# Designing a minibinder against exodeoxyribonuclease III

How does a small protein cover a surface that is both greasy and polar? This site presents hydrophobic side chains, strand backbone that needs hydrogen-bond partners, and scattered charges that are costly to strip of water. The target is exodeoxyribonuclease III from the spider Araneus ventricosus, possibly just one domain of it, and the binder has 74 residues.

Target sequence: MLKIVFWNANGIKTKINEFRLFVNKYCPDAILLQETHLRPDRKIFLANYNSYYSYRANQHPQHPSGGTAILIRNNIPHNQIIPPNLRYVEACVVAINFKNQDPITLTSIYVPPTSDTSIFTFDIEVLLQISPNQILCGDYNALHLLGLQL

Starting binder: SKELKYELFPYLLPSGSLKGVAFVDTDEEEDEEEIEEIKKDFKENVKKRKGGSSEELLRELQEKFIIIVKKKKN

The two are predicted to dock like this:
């Protein structure tokens, strides 16, 4: 049984204390974050977790924005996967390794608002080709524009 | 195995920020009693903060978030 949390934090800095309390109480195996709003030199520090980041390129100098993250319990065997070049979607990817089953790939995904559905669809197909066993979770702002259901 | 089985729960932080929690079945060892206790806590969290409308929050999670869970068949 994997306990996987997914959360659009919309800025983790102002919510870090309540987030830490949740993590300490429930001890999730993995945490998939969207809209961390972290600059590349900033990280989230949680005891017993390793963290992996995809920072948004071209952030405003005064207003850190975007980005995704995955936090994984450090006693769980895992490795980061760098996705192929994505055109629009922000994603962070980690493979979880098990003793007696095939790996499961976790993807924290954020789909920014857009009127161009072709770029979004291409990026999702790229991510889905990374691994046969996947859990892809994240914020999907384009749903209204595309009429897509999952 | 054809697809990964999972169960999805909403959780509200004190600020009112909404999290999703997925419990994904694996072939690994599990503590069923501990997991059921956590699921019970999540149900109580929603009741205390929203007055018992966890169905609405679950729909919000499923409508706002992309959730794709798959397992390749051999």
């Amino acid at each position: 049984m994997l306990k996987i949390v997914f959360w659009n934090a919309n800025g983790i800095k102002t919510k870090i204390n309540e987030f830490r309390l949740f993590v300490n109480k429930y001890c999730p195996d993995a945490i998939l974050l969207q809209e961390t709003h972290l600059r590349p030199d900033r990280k989230i520090f949680l005891a017993n977790y390793n963290s992996y980041y995809s920072y948004r390129a071209n952030q405003h100098p005064q207003h850190p924005s975007g980005g995704t993250a995955i936090l994984i319990r450090n006693n769980i065997p895992h490795n980061q996967i760098i996705p192929p070049n994505l055109r629009y979607v922000e994603a962070c990817v980690v493979a979880i390794n098990f003793k007696n089953q095939d790996p499961i790939t976790l993807t924290s995904i954020y789909v920014p608002p857009t009127s161009d559905t072709s770029i979004f669809t291409f990026d999702i197909e790229v991510l889905l080709q990374i691994s046969p066993n996947q859990i892809l979770c994240g914020d999907y702002n384009a749903l209204h524009l595309l009429g897509l259901q999952l | 195995s054809k697809e990964l089985k999972y169960e999805l729960f909403p959780y509200l932080l004190p600020s009112g920020s909404l999290k999703g929690v997925a419990f994904v079945d694996t072939d690994e060892e599990e503590d069923e009693e501990e997991i059921e206790e956590i699921k019970k806590d999540f149900k109580e969290n929603v009741k205390k903060r929203k007055g018992g409308s966890s169905e609405e929050l679950l729909r919000e999670l499923q409508e706002k978030f992309i959730i794709i869970v798959k397992k390749k068949k051999n």

At the outset, the binder's second strand pairs with the target's Leu2 to Phe6, and its third with the target's Gln134 to Gly138. Each step makes swaps in the incumbent, the best design so far, and is compared with it. All structures here are computed models, and all binding outcomes are predictions drawn from them, not measurements.

## Step 1: Y11R and D41E

Is predicted binding lower or higher after Y11R and D41E?

Result: Far lower, and the starting design stays.

In the incumbent, first-strand Tyr11 lies against the target's Phe22 and Tyr26, and first-helix Asp41 also touches that tyrosine. The variant cannot be placed reliably. Trading a ring for a charge beside aromatic residues is a plausible cause, though the swaps are not tested separately.

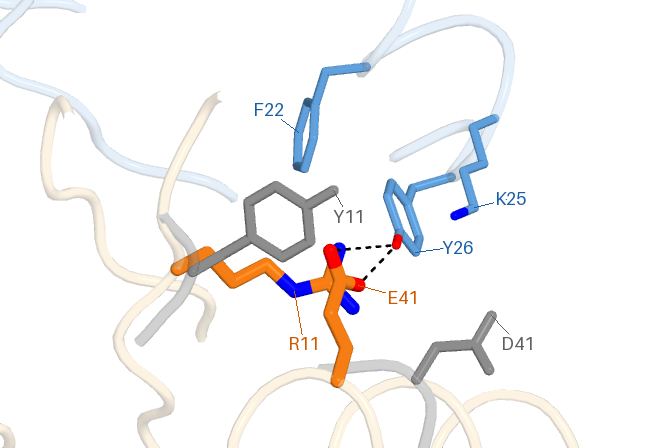
Y11R and D41E near the target's Phe22, Lys25 and Tyr26, with old side chains gray, new ones orange and target residues blue. In every panel, a dashed line is a polar contact in that particular model; only those that persist from model to model count as bonds in the text.

## Step 2: L13Y and N74V

Is the L13Y, N74V variant predicted to bind more strongly?

Result: No, about as well, so neither swap is kept.

On the first strand, Tyr13 keeps leucine's contacts with the target's Trp7 and Glu18, adds Phe19 and Phe22, and hydrogen-bonds to the Phe19 backbone. But the binder's Pro14 and Ser15 lose contacts with the target's Glu18, perhaps cancelling the gain. Binder position 74 makes no lasting contact either way.

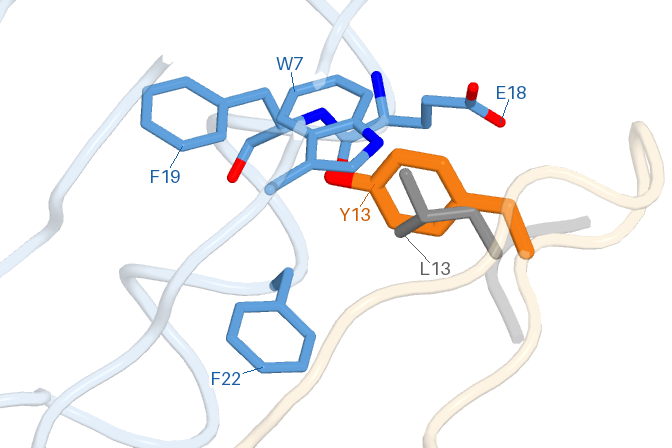
L13Y beside the target's Trp7, Glu18, Phe19 and Phe22.

## Step 3: P14Y and K64H

Do P14Y and K64H leave predicted binding unchanged?

Result: No, it falls sharply, and the incumbent stands.

The binder's Pro14 sits in a loop against the target's Glu18, while second-helix Lys64 only grazes the target around Asp139. No dependable complex emerges for the variant. Proline restricts the backbone, so losing it may loosen the loop, but the histidine could also contribute.

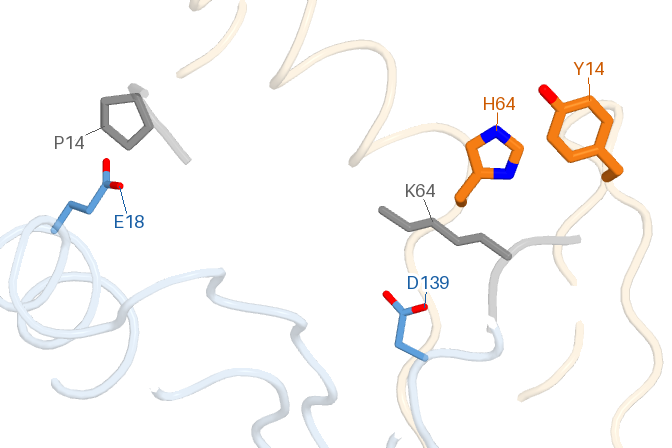
K64H and P14Y laid onto the earlier design's pose, with the target's Glu18 and Asp139.

## Step 4: Y11F and K70R

Do Y11F and K70R lower or raise computed binding?

Result: Neither; it is essentially the same, and both are dropped.

The binder's Phe11 still covers the target's Phe22 and Tyr26, suggesting that the tyrosine hydroxyl is dispensable. Its loop residue Arg70 keeps the backbone bond to the target's Gln134 and adds packing and a hydrogen bond at Leu128, without evident benefit.

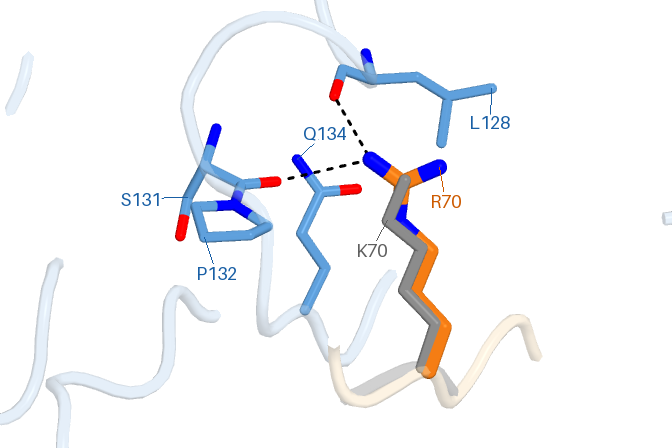
K70R with the target's Leu128, Ser131, Pro132 and Gln134.

## Step 5: S17M and I35W

Do S17M and I35W make a stronger binder in the model?

Result: No, a weaker one, which is set aside.

Second-strand Ser17 hydrogen-bonds to the target's Trp7. Methionine touches the target's Ala9 and Lys15 as well, but gives up that bond. In the first helix, bulky Trp35 reaches the target's Met1 and Lys3, while the binder's Phe42 loses the target's Phe22. Added surface apparently fails to repay these losses.

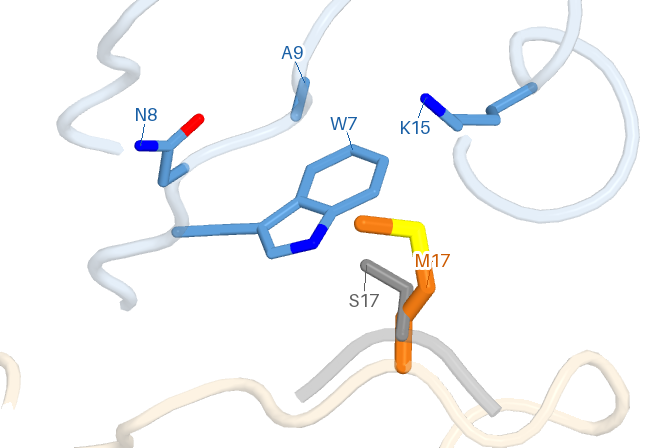
S17M with the target's Trp7, Asn8, Ala9 and Lys15.

## Step 6: L4Y and E63K

Is expected binding unchanged by L4Y and E63K?

Result: No, it rises, and this variant becomes the incumbent.

The binder's loop residue Tyr4 retains leucine's packing on the target's Ile104 and Ile135 and extends to Asn133. A ring with a polar tip plausibly suits that mixed patch. Second-helix Lys63 merely brushes the target's Tyr140, and the binder's Glu28 gains a backbone bond to the target's Met1. Neither swap can claim the credit alone.

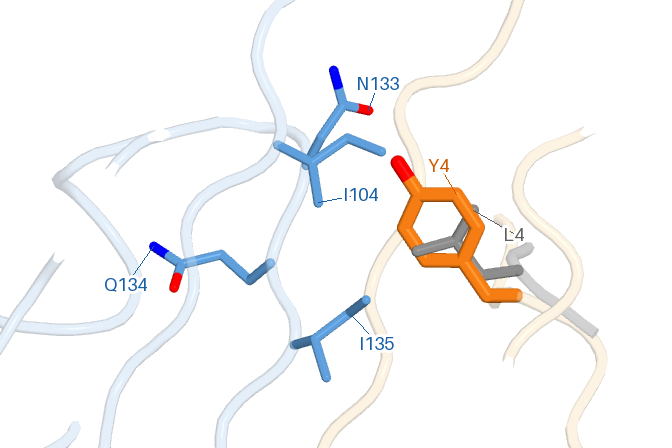
L4Y with the target's Ile104, Asn133, Gln134 and Ile135.

## Step 7: D27Y, I35Y and I68F

Is modelled binding lower or higher after D27Y, I35Y and I68F?

Result: Lower, so the incumbent remains.

Third-strand Phe68 adds the target's Leu150 to its contacts with Leu128 and Leu136, but loses its backbone bond to Leu136. The binder's Tyr35 leaves the target's Lys3, and its loop residue Tyr27 hardly meets the target's Gln101, just as aspartate hardly did. The larger rings may cost more in fit than they offer in packing.

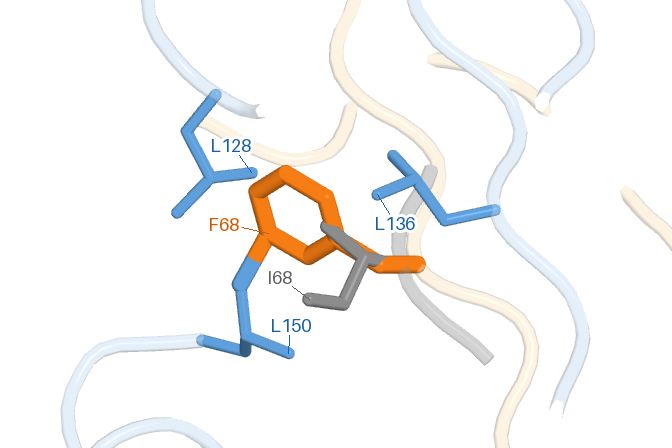
I68F among the target's Leu128, Leu136 and Leu150.

## Step 8: Y4E and L61Q

Is the Y4E, L61Q variant expected to be a stronger binder?

Result: No, a far weaker one, and it is discarded.

The binder's Tyr4 covers the target's Ile104 and Ile135, and second-helix Leu61 rests on the target's Phe6. With both replaced, no trustworthy arrangement is found. Glutamate and glutamine favor water, so they probably make poor covers for these hydrophobic spots.

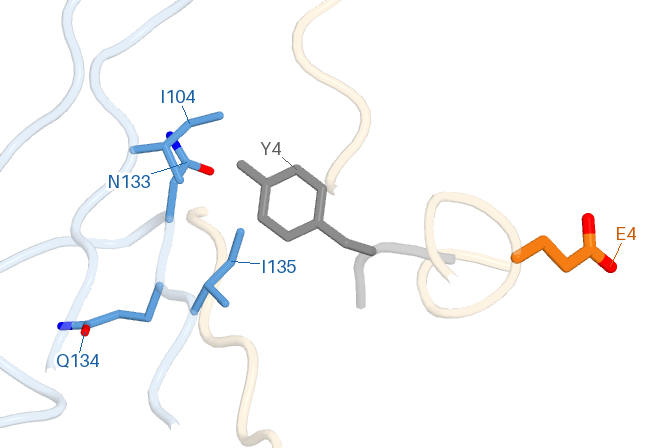
Y4E laid onto the earlier design's pose, with the target's Ile104, Asn133, Gln134 and Ile135.

## Step 9: Y4L and V69N

Do Y4L and V69N leave computed binding where it is?

Result: Yes, essentially, and the incumbent keeps Tyr4.

The binder's Leu4 touches only the target's Ile104, and loop position 69 stays marginal as asparagine. Restoring leucine costs little here, so can tyrosine alone explain step 6? We cannot assume so, since Lys63 remains in the binder and Asn69 is new.

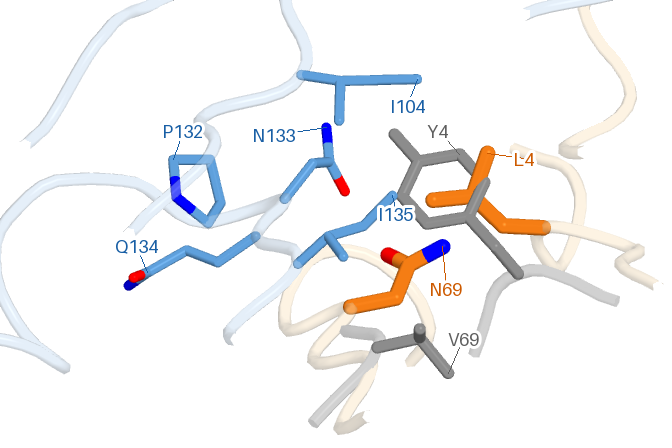
Y4L and V69N with the target's Ile104, Pro132, Asn133, Gln134 and Ile135.

## Step 10: Y11D and S17D

Which way does predicted binding move after Y11D and S17D?

Result: Far lower, and neither swap is carried forward.

The binder's Tyr11 had covered the target's Phe22 and Tyr26, and its Ser17 had bonded to the target's Trp7. The variant has no reliable placement. As in step 1, a charge replaces the ring at position 11, making that swap the likelier cause, though this pair cannot prove it.

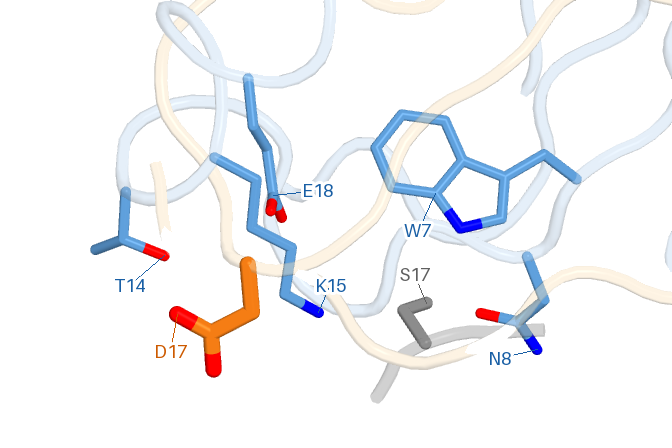
S17D laid onto the earlier design's pose, with the target's Trp7, Asn8, Thr14, Lys15 and Glu18.

## Step 11: Y4E, A22L and I35M

Is the Y4E, A22L, I35M variant a stronger binder by prediction?

Result: No, it is weaker, and the incumbent holds.

Second-strand Leu22 keeps its backbone bond to the target's Ile4 and gains Phe6. The binder's Met35 exchanges the target's Lys3 for Met1. Its Glu4, however, makes no stable contact, again suggesting that a carboxylate is ill suited to the target's isoleucine patch.

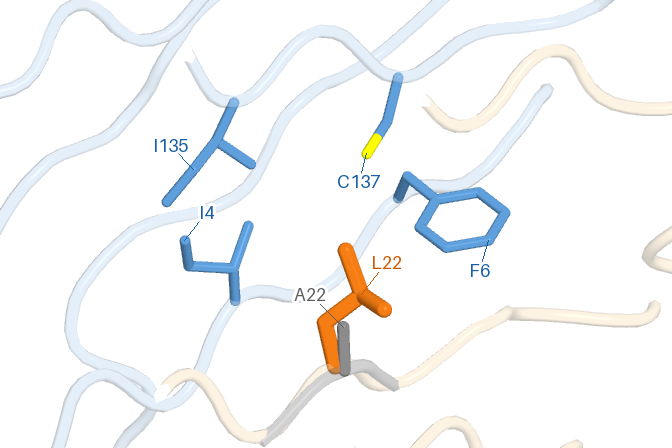
A22L with the target's Ile4, Phe6, Ile135 and Cys137.

## Step 12: K19L and F42L

Does modelled binding stay the same with K19L and F42L?

Result: No, it goes up, giving a new incumbent.

Second-strand Leu19 touches the same target residues as lysine did: Val5, Trp7, Phe19 and Phe22. Why might that help? Leucine fills this oily pocket without bringing a charge into it. First-helix Leu42 keeps the target's Tyr26 but releases Phe22, which the binder's Leu13 now reaches. The binder's Asp41 also gains a salt bridge to the target's Lys25. The gain belongs to the pair.

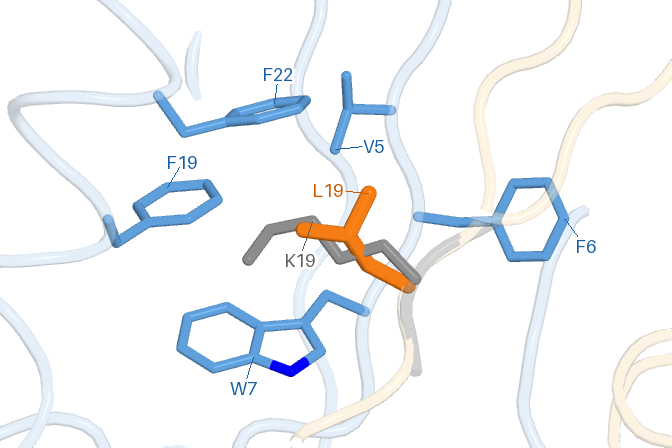
K19L among the target's Val5, Phe6, Trp7, Phe19 and Phe22.

## Step 13: V24T and K70F

Is expected binding lower or higher after V24T and K70F?

Result: Lower, so both are left behind.

Second-strand Thr24 adds a hydrogen bond to the backbone of the target's Leu2, but brings a polar group near Ile135. The binder's Phe70 packs against the target's Leu128 where lysine had hydrogen-bonded to its backbone. Either change in polarity could be responsible.

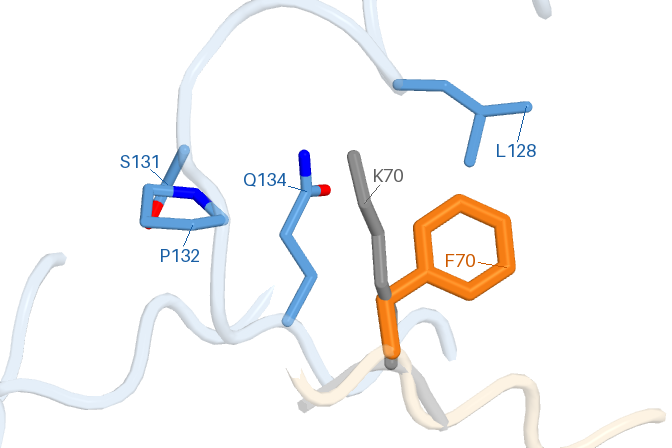
K70F with the target's Leu128, Ser131, Pro132 and Gln134.

## Step 14: S17P, L19R and I66V

Do S17P, L19R and I66V strengthen predicted binding?

Result: No, it is much weaker, and the incumbent stays.

The binder's Pro17 loses the hydrogen bond to the target's Trp7. Its Arg19 returns a charge to the pocket and loses the target's Val5 and Phe19. Third-strand Val66 preserves the backbone bond to the target's Gly138 and the packing on Tyr140, so the second-strand swaps look more suspect.

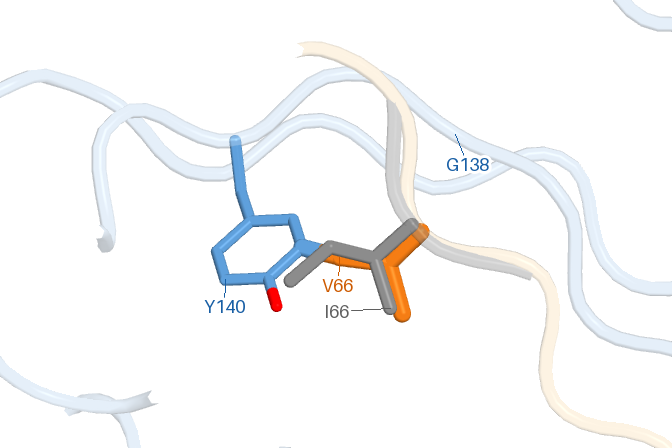
I66V beside the target's Gly138 and Tyr140.

## Step 15: G20Y and F23K

Do G20Y and F23K leave expected binding unchanged?

Result: No, it drops steeply, and neither is kept.

Both lie in the binder's second strand. Tyr20 keeps the backbone bond to the target's Phe6 and adds packing there, while Lys23 retains the target's Met1 but loses Lys3. The binder's Asp41 also loses its bonds to the target's Lys25 and Tyr26. Crowding where glycine sat, or repulsion between lysines, may be the cause.

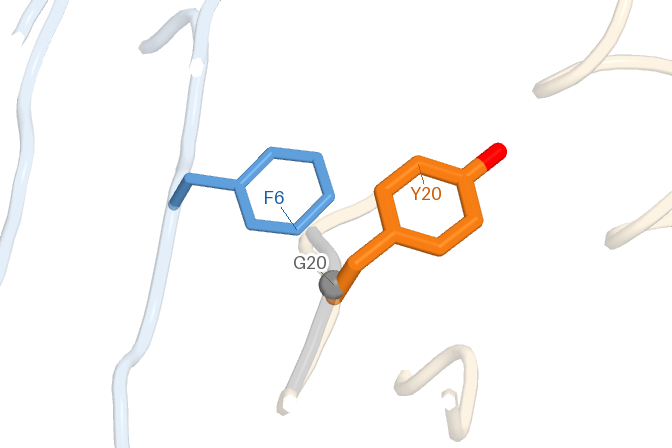
G20Y beside the target's Phe6.

## Step 16: K2E and I66P

Is computed binding lower or higher after K2E and I66P?

Result: Neither; it is about level, and the incumbent continues.

Binder position 2 stays out of steady contact. Pro66, having no backbone NH, loses the bond to the target's Gly138, but keeps Tyr140 and adds Leu145. The new packing may compensate, or this end of the pairing may simply be forgiving.

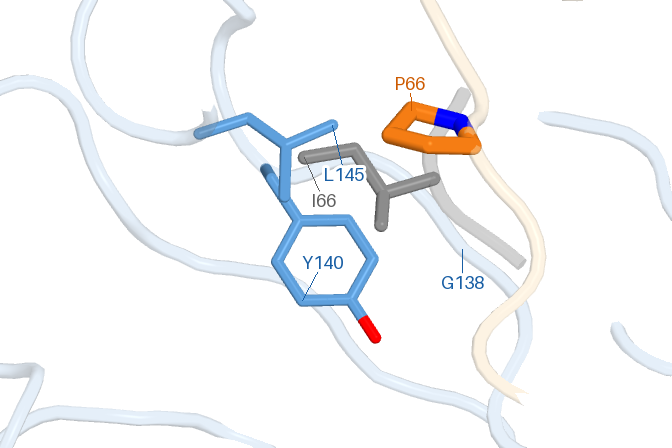
I66P with the target's Gly138, Tyr140 and Leu145.

## Step 17: E28R, Q62K and V69P

Is the E28R, Q62K, V69P variant a stronger binder in the model?

Result: Yes, stronger, and it becomes the incumbent.

The binder's loop residue Arg28 forms a salt bridge with the target's Asp29, adds a hydrogen bond to the Met1 backbone, and packs on Ile76 as well as Phe98. Its long stem and positive tip seem to suit this corner, despite the target's nearby Arg73.

Second-helix Lys62 makes no steady contact, and the binder's Pro69 gives up valine's packing on the target's Ile135. The third strand also slides by two residues, so the binder's Lys64, Ile66 and Ile68 now pair with the target's Gly138, Leu136 and Gln134. Arginine is an appealing explanation, but it is not isolated.

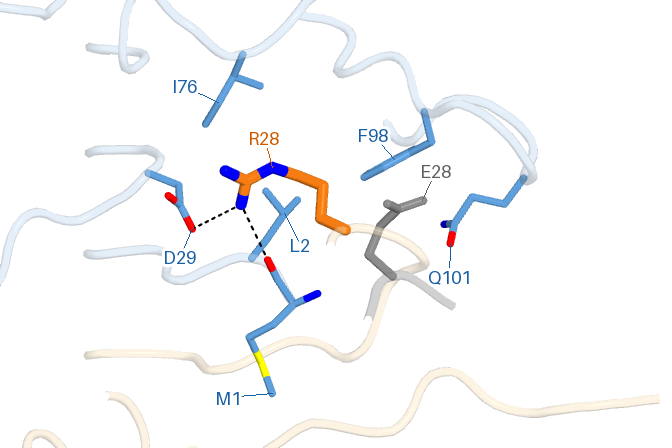
E28R with the target's Met1, Leu2, Asp29, Ile76, Phe98 and Gln101.

## Step 18: L13F, D27N and E30L

Is predicted binding unchanged by L13F, D27N and E30L?

Result: Yes, near enough, so none is adopted.

The binder's Phe13 adds the target's Phe19 and Phe22, while its Leu19 loses that same Phe19. In the binder's loop, Leu30 keeps the target's Met1 and removes a negative charge near Asp29, but Asn27 loses the target's Phe98 and Lys99. Gains and losses may balance.

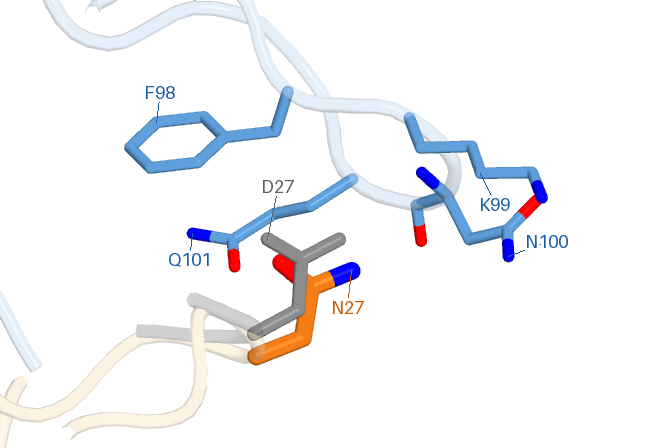
D27N with the target's Phe98, Lys99, Asn100 and Gln101.

## Step 19: S17D and I66A

Is modelled binding lower or higher after S17D and I66A?

Result: Neither; it is essentially the same, and the incumbent stays.

The binder's Asp17 keeps the hydrogen bond to the target's Trp7 and adds a salt bridge with Lys15. Its tolerance here points further toward Y11D as the trouble in step 10. The binder's Ala66 keeps its backbone bond to the target's Leu136 but sheds packing on Leu136, Tyr140 and Leu148, possibly offsetting the bridge.

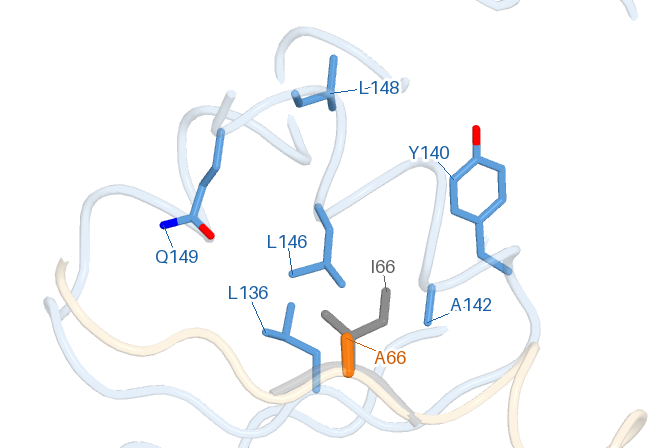
I66A with the target's Leu136, Tyr140, Ala142, Leu146, Leu148 and Gln149.

## What this target wants

The best design comes from step 17 and carries L4Y, K19L, E28R, F42L, Q62K, E63K and V69P. It is predicted to bind far better than the start, with a confidently modelled interface.

Final binder: SKEYKYELFPYLLPSGSLLGVAFVDTDREEDEEEIEEIKKDLKENVKKRKGGSSEELLRELKKKFIIIPKKKKN

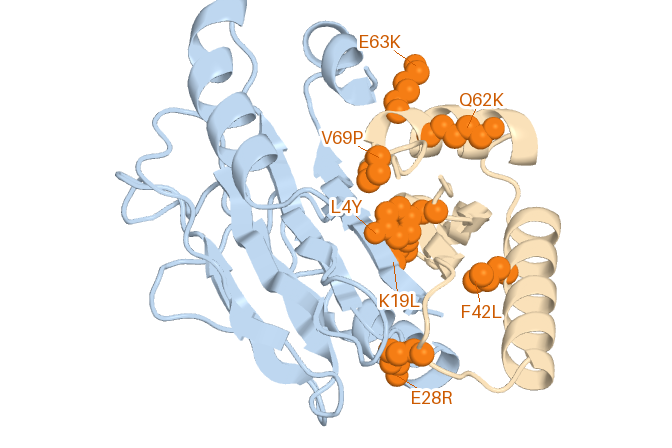
The final complex, with the target pale blue, the binder pale orange and side chains that differ from the start as orange spheres.

The predictions favor a binder built on strand pairing: its Gly20, Ala22 and Val24 along the target's first strand, and its positions 64 to 68 along the target's Gln134 to Gly138.

Around that backbone, they favor an aromatic ring at binder position 11 against the target's Phe22 and Tyr26, leucine at 19 in the pocket by the target's Trp7, and tyrosine or leucine at 4 over the target's Ile104. Binder position 17 appears to need a small hydrogen-bonding side chain, serine or aspartate, and arginine at 28 complements the target's Asp29. Binder positions 13 and 66 tolerate some variety.

The predictions argue against charges at binder positions 4, 11 and 19, losing Pro14, and extra bulk at 20 or 35. Because the swaps come in groups, each of these preferences is an inference. Throughout, matching the local chemistry appears to matter more than touching more of the target.